The stretch of target surface this binder covers is mostly greasy. Target residues Phe100, Tyr102 and Phe103 form an aromatic loop, with Leu107 and Ile109 close by and the positive charge of Arg112 beyond them. Met53, Leu54 and Arg60 sit on other loops, and the backbone from Gly30 to Ser33 offers hydrogen bonds. The target is the probable chemoreceptor glutamine deamidase CheD from Methanomicrobiales, possibly just one domain of it. CheD proteins chemically modify the receptors that microbes use to sense their surroundings.

Target sequence: MADPVPPNGQTAMIGIGEYRVGSFPMMTIGLGSCIGLTLYDDSLKVGAMVHIMLPESAGREDRPGKYADTAIPLLLKELGAHGCKSRSLVAKMAGGACMFEYFGTNLNIGERNAEKVRALLKEHNIPLIKEDVGGKVGRSVTFHPASGGKVNVRRADGTTGVL

The binder is a nanobody, numbered here straight along the chain rather than by an antibody scheme.

Starting binder: QVQLVESGGGSVQPGGSLRLSCVVSGYTVRYLLMGWFRQVPGKGLEWVSGILDLLGETYYADSVKGRFTISQDNAKNTVYLQMNSLKPEDTAMYYCAAYNPFIWTPDKNAYWGKGTQVTVSS

Modelled complex:
Amino acid sequence: MADPVPPNGQTAMIGIGEYRVGSFPMMTIGLGSCIGLTLYDDSLKVGAMVHIMLPESAGREDRPGKYADTAIPLLLKELGAHGCKSRSLVAKMAGGACMFEYFGTNLNIGERNAEKVRALLKEHNIPLIKEDVGGKVGRSVTFHPASGGKVNVRRADGTTGVL
Amino acid sequence: QVQLVESGGGSVQPGGSLRLSCVVSGYTVRYLLMGWFRQVPGKGLEWVSGILDLLGETYYADSVKGRFTISQDNAKNTVYLQMNSLKPEDTAMYYCAAYNPFIWTPDKNAYWGKGTQVTVSS
Repeated sequence: MADPVPPNGQTAMIGIGEYRVGSFPMMTIGLGSCIGLTLYDDSLKVGAMVHIMLPESAGREDRPGKYADTAIPLLLKELGAHGCKSRSLVAKMAGGACMFEYFGTNLNIGERNAEKVRALLKEHNIPLIKEDVGGKVGRSVTFHPASGGKVNVRRADGTTGVL
Repeated sequence: QVQLVESGGGSVQPGGSLRLSCVVSGYTVRYLLMGWFRQVPGKGLEWVSGILDLLGETYYADSVKGRFTISQDNAKNTVYLQMNSLKPEDTAMYYCAAYNPFIWTPDKNAYWGKGTQVTVSS
């Protein structure tokens, strides 16, 4: 069974709760409170990207990639199938914005997502080496496994960064 | 187009009750952060209450806790605000608002109704 690979030179697009694993470029756009998470094996030049919407599945049985607590084990399993050992992985993440100051501090879904991802990465002994999280602006992210796992971030205010 | 239409406002004596409704068309309320805001003429908007049905969570400003209850009927795509023990300071134009917290888009982050007036006086 062959992994789906986009046509030559094309970037794989990743929507809510979706993920991809491979060495081709991967992109997710419009991150509000959602998190774009990458896991990367530099020795193999293989990585995974997922678009996480919520910190916990809380009994929901739909797409495991939507929830941090089900997405991270899923990526580890899929990376293992590509030959990646968990001890060789590093993580980067972006997103987790909150633009809705009006609803009080308890409704910071972005902060909840980022904290849960950090906790899960620690539990799995995966270093989180770079992040661009929080604030009040949306982000788009492009991940380049074949280029050393570089993660380009474009913010809605026009600023950019490299993780 | 997403549209929000409030109803249920009116005049009531202090200590009375009203129930506001917000009927939403053009999008399902389950995935939206739904909220109520209020405004006294000449003053800024004040957040009152919110609900995110996807998470089963409700939120209240301190000034209304214990007196107001927000709820949602997904089958009718309608959000409610039950207002009990009303006080003169609750007098305001009440607006329903909808917002998607998960995905950012450049064109619009929130939708607003036209409002319904609540007047509490003796």

Every structure and outcome below was computed from a modeled interface, not measured at the bench.

At the start, CDR3 did much of the work. Its Phe102 and Trp104 paired backbone to backbone with the target, and Pro101 did the same at Ser33. CDR1 and CDR2 supplied mainly leucines, plus Glu57, which formed a salt bridge with the target's Arg112. Each round was compared with the current lead, which at first was this starting design.

The first round combined two mutations, p.Leu33Tyr in CDR1 and p.Tyr59Ile in CDR2. Leu33 had rested against the target's Phe103 and Leu107, and Tyr59 against Leu107. Modeling suggested that, upon this pair of changes, the binder lost affinity for the target, so the lead stayed put. Tyr33 kept both old contacts and added Phe100, while Ile59 still met Leu107. The contacts don't explain the loss.

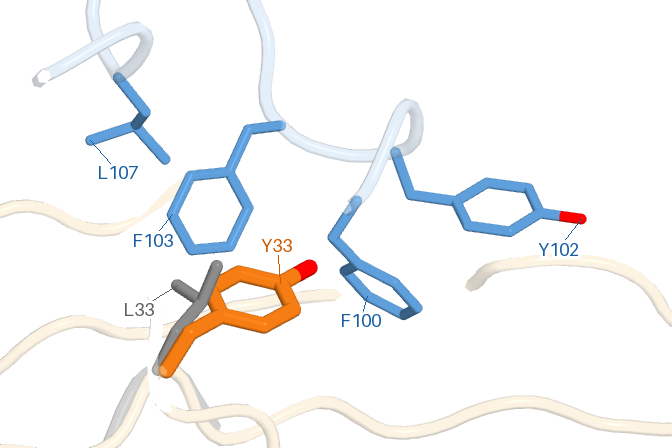
Close-up of p.Leu33Tyr with target residues Phe100, Tyr102, Phe103 and Leu107; the old side chain is gray, the new one orange and the target blue. Throughout, dashed lines are the polar contacts of just the one model drawn; a bond that most other predictions lack is treated as absent in the text.

Next came p.Glu57Asp in CDR2, at the residue holding the salt bridge to the target's Arg112. Introducing p.Glu57Asp was predicted to lower binding to the target, and the mutation was dropped. Asp57 still formed the salt bridge, so charge alone wasn't enough. Aspartate is one carbon shorter, and that shorter reach may be what hurt.

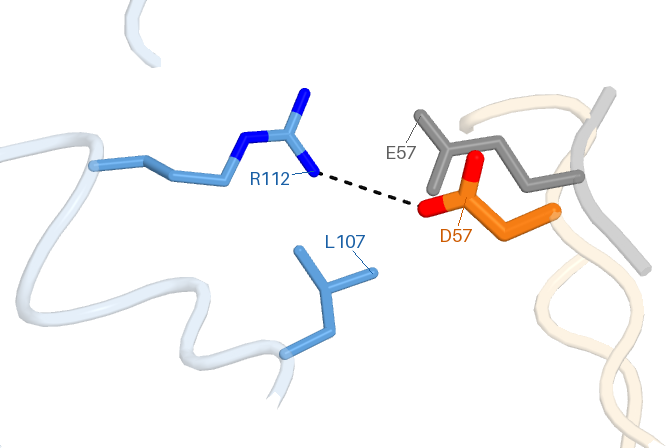
Close-up of p.Glu57Asp with target residues Leu107 and Arg112.

The following round paired p.Glu57Gln with p.Ile103His. Glu57 again started from its salt bridge, and Ile103, in CDR3, lay against the target's Ile16 and Gly30. Computationally, the binder carrying both mutations bound unfavorably compared with the current lead, which was kept. Gln57 only grazed Leu107, with the salt bridge gone. The His103 side chain hydrogen-bonded to the backbone of Gly30 but left Ile16, and Phe102 lost its backbone bond to Ser33. Losing the negative charge opposite Arg112 probably contributed, though the two changes can't be separated here.

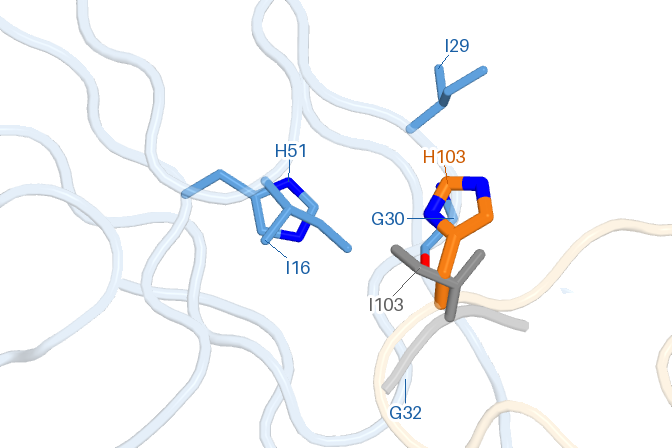
Close-up of p.Ile103His with target residues Ile16, Ile29, Gly30, Gly32 and His51.

Another CDR3 round joined p.Ile103Tyr to p.Asn109Trp. Ile103 had its contacts with Ile16 and Gly30, whereas Asn109 merely skimmed the target's Met99 and Phe100. The predicted grip of the double variant on the target loosened, and neither mutation was carried forward. Tyr103 kept Gly30 but not Ile16, Trp109 did no more than brush Tyr102, and Phe102 again lost its backbone bond to Ser33. The larger, more polar tyrosine may suit the spot beside Ile16 less well than isoleucine.

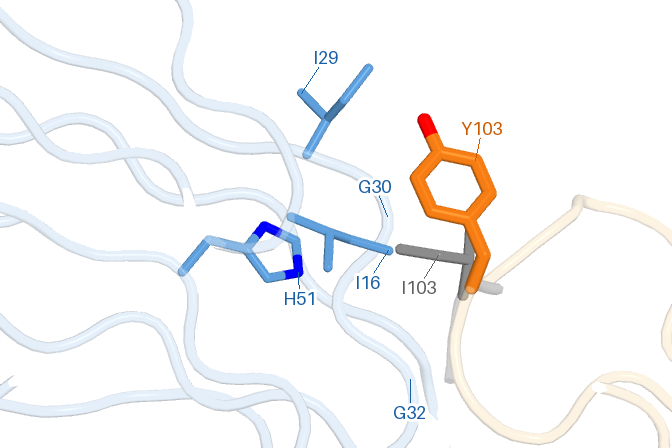
Close-up of p.Ile103Tyr with target residues Ile16, Ile29, Gly30, Gly32 and His51.

p.Leu52Tyr was tried alone. Leu52, in CDR2, had just a glancing contact with the target's Ile109. Modeling suggested that, upon p.Leu52Tyr, the binder lost a great deal of affinity for the target, so the leucine stayed. Tyr52 itself sat firmly against Ile109, but Leu55 and Phe102 both lost their contacts with that residue, and Phe102 lost its bond to Ser33. A plausible reading is that the bulkier ring displaced its neighbors.

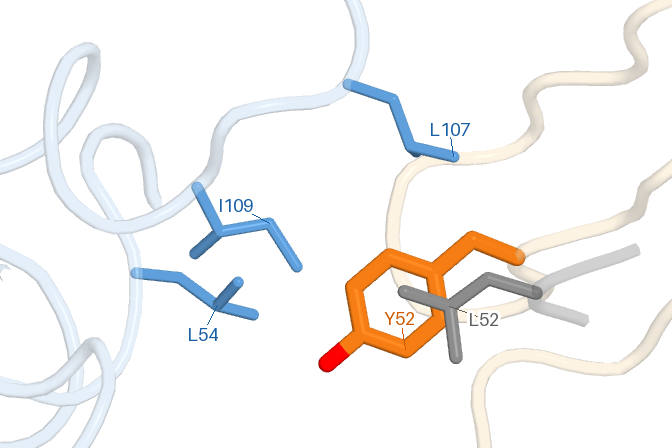
Close-up of p.Leu52Tyr with target residues Leu54, Leu107 and Ile109.

Then three mutations went in together: p.Leu54Thr, p.Tyr59Asp and p.Phe102Met. The binder's Leu54 touched the target's own Leu54 and made a backbone hydrogen bond to Arg60. Tyr59 met Leu107. Phe102 had backbone bonds to Gly32 and Ser33 and lay over Met53, Leu54 and Ile109. Introducing the trio was predicted to lower binding to the target severely, and the lead was unchanged. Thr54 kept its contacts and Asp59 added Asn106, but Met102 was left with Met53 alone. That lost contact around residue 102 is the likeliest culprit, although no single mutation can be blamed.

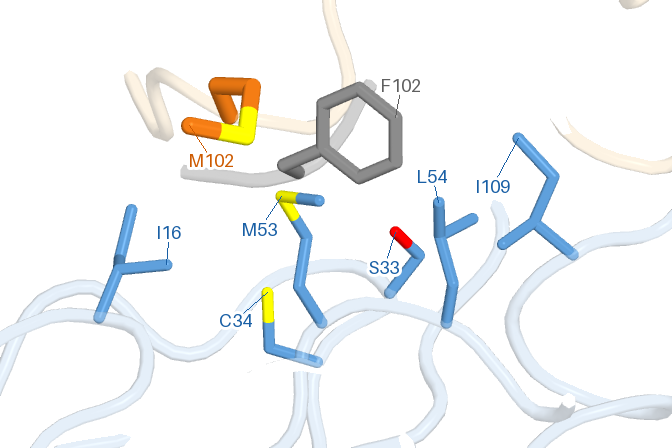
Close-up of p.Phe102Met with target residues Ile16, Ser33, Cys34, Met53, Leu54 and Ile109.

p.Trp104Asn tested the far end of the CDR3 contact. Trp104 shared a backbone-to-backbone bond with Gly30 and covered the target's Met99, Gly138 and Ala156. Computationally, the binder carrying p.Trp104Asn bound unfavorably compared with the current lead, and tryptophan was retained. Asn104 kept the backbone bond, Met99 and Gly138, but lost Ala156. A small polar side chain probably can't replace the broad apolar face of tryptophan.

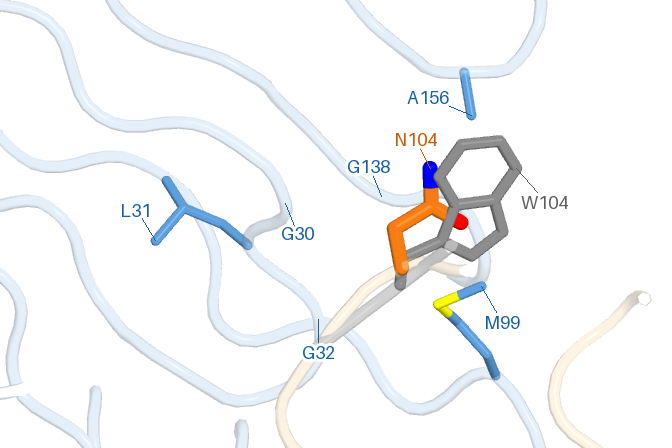
Close-up of p.Trp104Asn with target residues Gly30, Leu31, Gly32, Met99, Gly138 and Ala156.

p.Tyr99Phe and p.Ala110Glu came as a pair, both in CDR3. Tyr99 rested on the target's Phe100, and Ala110 had no lasting contact. The predicted grip of the double variant on the target tightened, so both mutations were carried forward in a new lead. Phe99 now reached Phe100, Tyr102 and Phe103, Glu110 lightly touched Phe100 and Tyr102, and Phe102 gained a backbone bond to Cys34. Dropping the tyrosine hydroxyl may favor this aromatic patch, but the pair shares the credit.

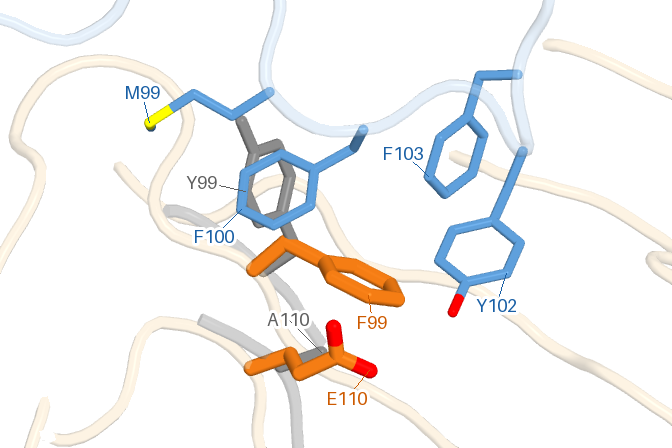
Close-up of p.Tyr99Phe and p.Ala110Glu with target residues Met99, Phe100, Tyr102 and Phe103.

With that lead, p.Leu33Met was combined with p.Ile103Thr. Leu33 still met Phe103 and Leu107, and Ile103 still met Ile16 and Gly30. Modeling suggested that, upon these two changes, the binder roughly retained its affinity for the target. Without a gain, the lead was left alone. Met33 held both of its contacts, as might be expected of another flexible apolar side chain, while Thr103 kept Ile16 and gave up Gly30.

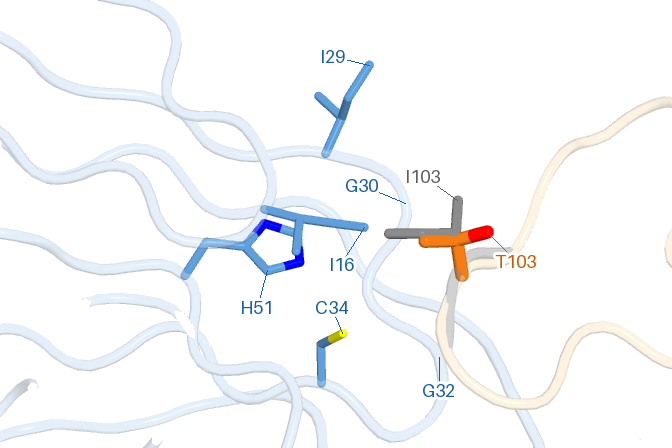
Close-up of p.Ile103Thr with target residues Ile16, Ile29, Gly30, Gly32, Cys34 and His51.

p.Pro101Ile was a single CDR3 mutation. Pro101 made backbone hydrogen bonds to Ser33 and lay against the target's Ile109. Introducing p.Pro101Ile was predicted to raise binding to the target, and it joined the lead. Ile101 kept all of that and added Phe100. Nearby contacts shifted too, with Leu52 gaining Ile109 as Leu55 and Phe102 left it. The larger apolar side chain likely covers more of the greasy surface.

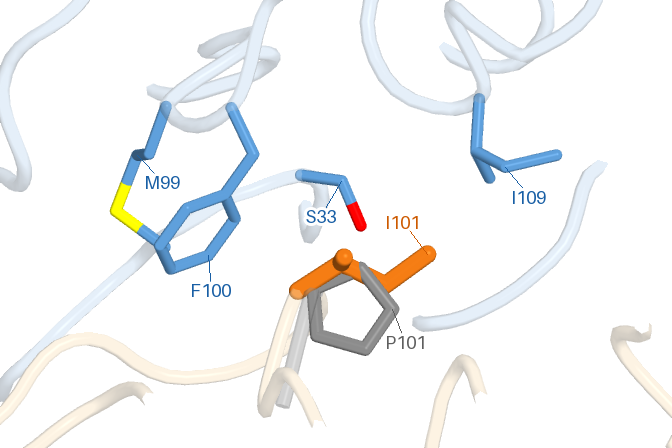
Close-up of p.Pro101Ile with target residues Ser33, Met99, Phe100 and Ile109.

The next pair was p.Tyr59Lys and p.Phe99Leu. Tyr59 met Leu107, and Phe99 covered Phe100, Tyr102 and Phe103. Computationally, the binder carrying both bound far less favorably than the current lead, and neither was kept. Lys59 touched Asn106 as well as Leu107, but Leu99 lost Tyr102, Leu33 lost Leu107, and Phe102 lost its bond to Cys34. Swapping an aromatic ring for leucine beside three target aromatics may have cost contact, though Lys59 could share the blame.

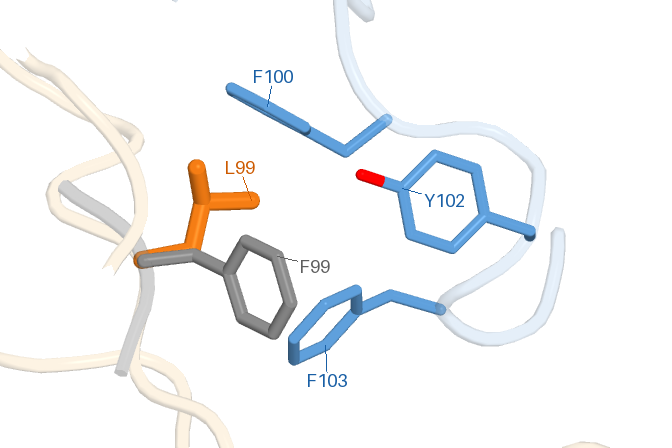
Close-up of p.Phe99Leu with target residues Phe100, Tyr102 and Phe103.

p.Tyr59Lys returned, now with p.Gly35Ser. Tyr59 again began against Leu107, and Gly35, in CDR1, had only a faint contact with Phe103. The predicted grip of this variant on the target loosened, and the lead held. Ser35 touched Phe103 as faintly as before, Lys59 kept Leu107, and Asn109 even gained Phe100. Nothing in those contacts accounts for the drop.

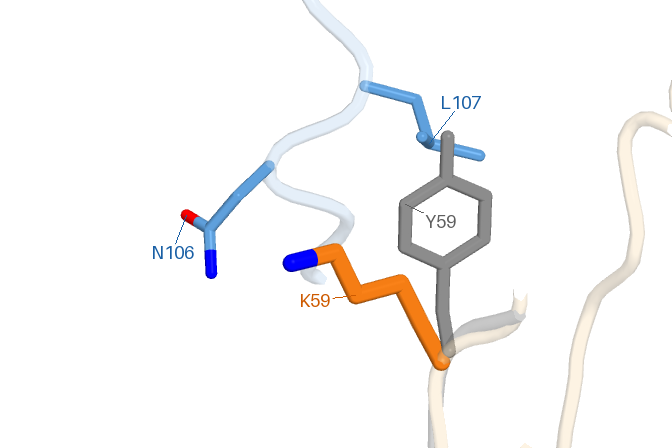
Close-up of p.Tyr59Lys with target residues Asn106 and Leu107.

Three CDR3 positions changed at once with p.Phe99His, p.Ile101Gly and p.Glu110Arg. Phe99 covered the three aromatics, and Ile101 had its Ser33 backbone bonds plus Phe100 and Ile109. Glu110, by now better engaged, lay on Phe100 and hydrogen-bonded to Tyr102. Modeling suggested that, upon this triple change, the binder lost much of its affinity for the target, so all three were discarded. His99 still touched all three aromatics and Gly101 kept its backbone bonds, but Gly101 lost both apolar contacts, and Arg110 kept only Tyr102. Glycine has no side chain to cover that surface, a probable part of the loss.

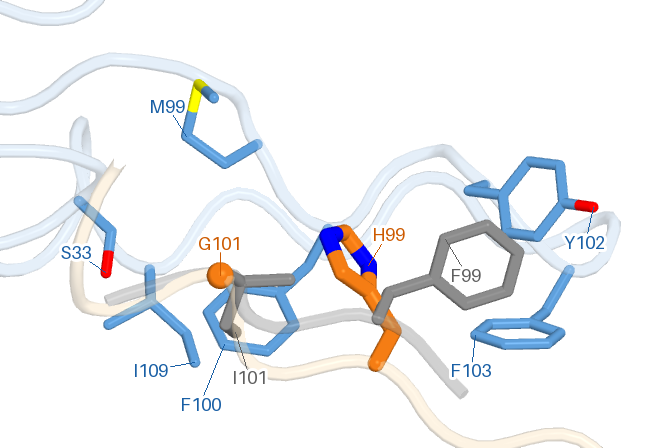
Close-up of p.Ile101Gly and p.Phe99His with target residues Ser33, Met99, Phe100, Tyr102, Phe103 and Ile109.

Another triple combined p.Glu57Asp, p.Phe102Met and p.Ile103Trp. Glu57 held its salt bridge to Arg112. Phe102 had backbone bonds to Gly32, Ser33 and Cys34 and covered Cys34, Met53 and Leu54, while Ile103 met Ile16 and Gly30. Introducing all three was predicted to lower binding to the target drastically, and the lead stood. The model couldn't place the new side chains reliably, so there are no contacts from which to argue a cause.

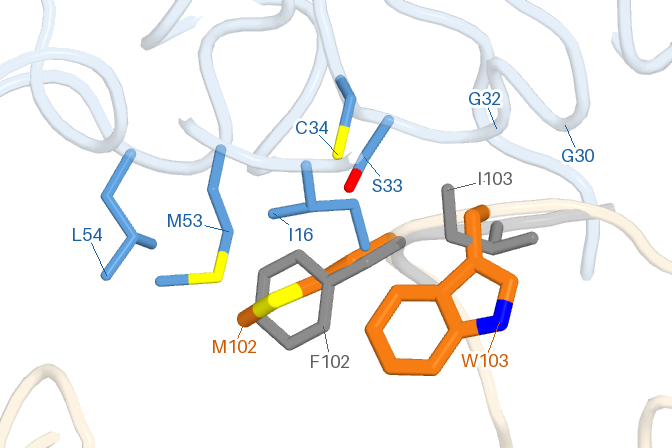
Close-up of p.Phe102Met and p.Ile103Trp with target residues Ile16, Gly30, Gly32, Ser33, Cys34, Met53 and Leu54.

p.Thr28Ser, p.Gly50Pro and p.Leu55Ile were introduced together. Thr28, in CDR1, had no lasting target contact. In CDR2, Gly50 brushed Phe103 and Leu55 lay against the target's Leu54. Computationally, the binder carrying the three bound favorably compared with the current lead, and all were carried forward. Pro50 now sat against Phe103 and Leu107, Leu52 gained Leu107, Ile55 kept Leu54, and Ser28 still touched nothing. The added apolar surface of proline may have helped, but the three weren't tested apart.

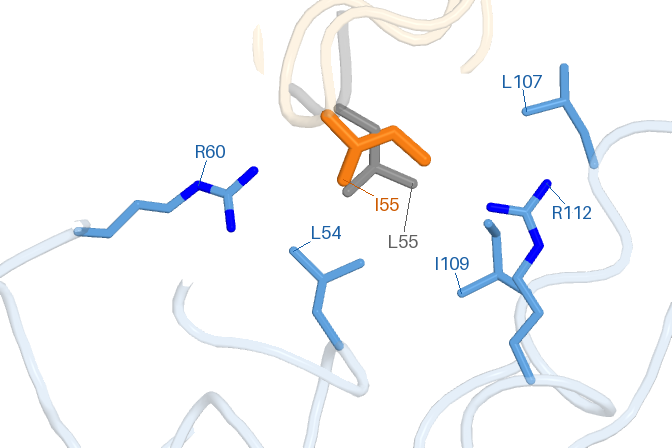
Close-up of p.Leu55Ile with target residues Leu54, Arg60, Leu107, Ile109 and Arg112.

p.Ile101Asn then revisited position 101, where isoleucine held its backbone bonds to Ser33 and lay on Phe100 and Ile109. The predicted grip of the p.Ile101Asn variant on the target loosened badly, so isoleucine remained. Asn101 kept the backbone bonds and gained another hydrogen bond to Ser33, yet lost both apolar contacts. A polar side chain seems a poor match for that greasy surface.

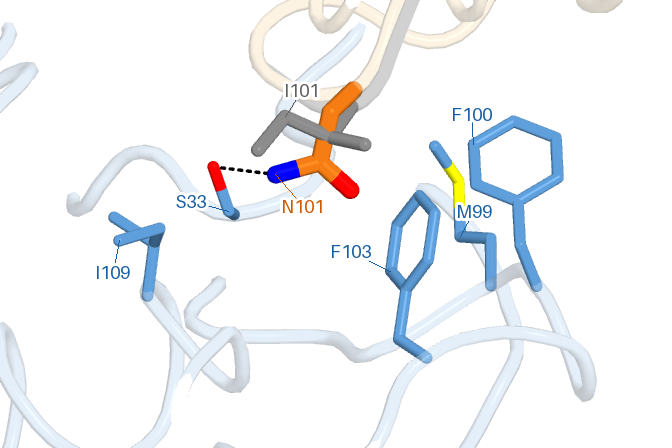
Close-up of p.Ile101Asn with target residues Ser33, Met99, Phe100, Phe103 and Ile109.

p.Ile103Tyr came back, this time alone. Ile103 was still against Ile16 and Gly30. Modeling suggested that, upon p.Ile103Tyr, the binder lost affinity for the target, and the mutation was rejected. Tyr103 kept both contacts and added Ile29, but Phe102 lost its backbone bond to Cys34. The bigger ring may have disturbed its neighbor.

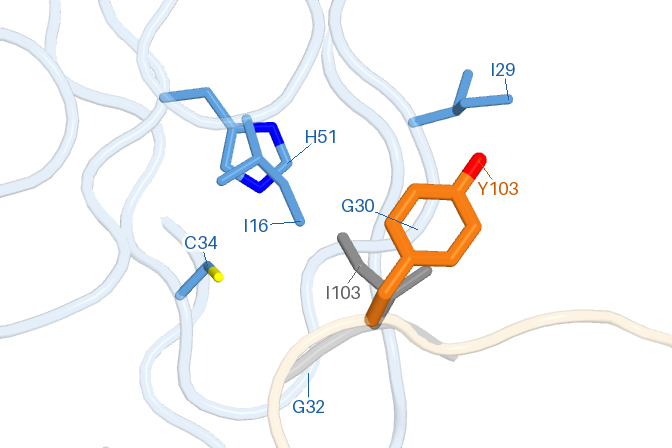
Close-up of p.Ile103Tyr with target residues Ile16, Ile29, Gly30, Gly32, Cys34 and His51.

p.Glu57Gln was also retested alone. Glu57 now lay on Leu107 as well as holding the salt bridge to Arg112. Introducing p.Glu57Gln was predicted to lower binding to the target sharply, and glutamate stayed. Gln57 kept a hydrogen bond to Arg112 but lost the salt bridge and Leu107. Being neutral, glutamine can't offset the arginine's charge, which probably explains much of the drop.

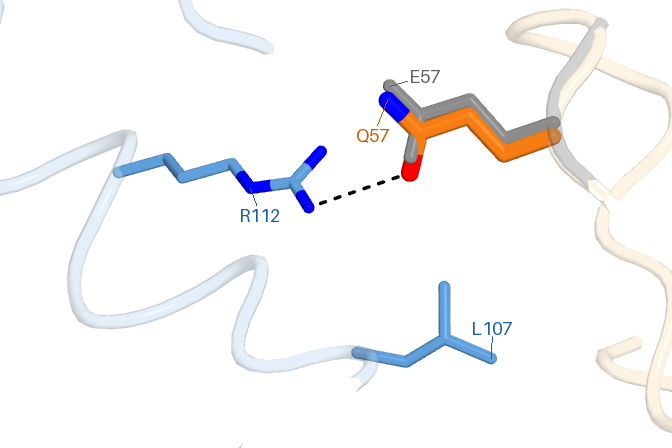
Close-up of p.Glu57Gln with target residues Leu107 and Arg112.

That left the lead from the p.Thr28Ser, p.Gly50Pro and p.Leu55Ile round as the best overall. It also carries p.Tyr99Phe, p.Ala110Glu and p.Pro101Ile, and its predicted binding is far better than the starting design's.

Final binder: QVQLVESGGGSVQPGGSLRLSCVVSGYSVRYLLMGWFRQVPGKGLEWVSPILDLIGETYYADSVKGRFTISQDNAKNTVYLQMNSLKPEDTAMYYCAAFNIFIWTPDKNEYWGKGTQVTVSS

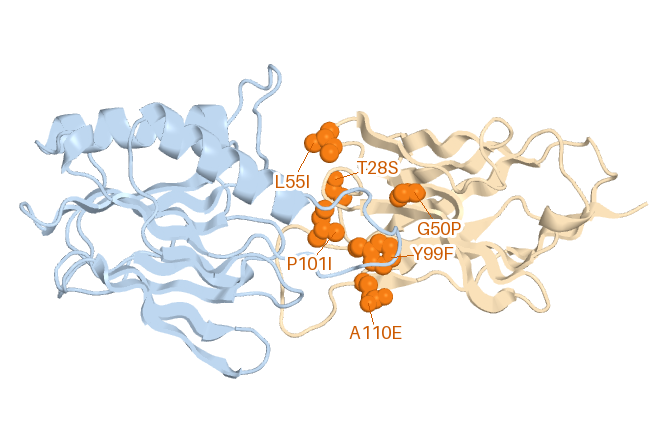
The whole final complex, with the target in pale blue, the binder in pale orange and the side chains that differ from the start as orange spheres.

So what does this target want from a binder? The predictions favor an apolar CDR3 with its backbone bonds to the Gly30–Cys34 stretch intact. Position 101 is the clearest case: isoleucine beat proline, and asparagine fell far behind even with its backbone bonds in place. Keep tryptophan at 104, since asparagine lost ground there. Isoleucine is the safe choice at 103. Tyrosine alone was worse, while threonine roughly broke even alongside p.Leu33Met.

In CDR2, position 57 needs glutamate, with both its charge and its length. Aspartate kept the salt bridge and still did worse, and glutamine did much worse on its own. Leucine belongs at 52, where tyrosine was costly.

Other lessons are softer because the mutations came in groups. Phenylalanine at 99 with glutamate at 110 looks good against the Phe100–Phe103 loop, as does proline at 50 with isoleucine at 55. Phe102 and Tyr59 are best left alone: every set that replaced either one lost, though neither was tested by itself. Above all, avoid trading apolar cover for polar groups at 101 and 104, and don't count on a surviving hydrogen bond to make up the difference.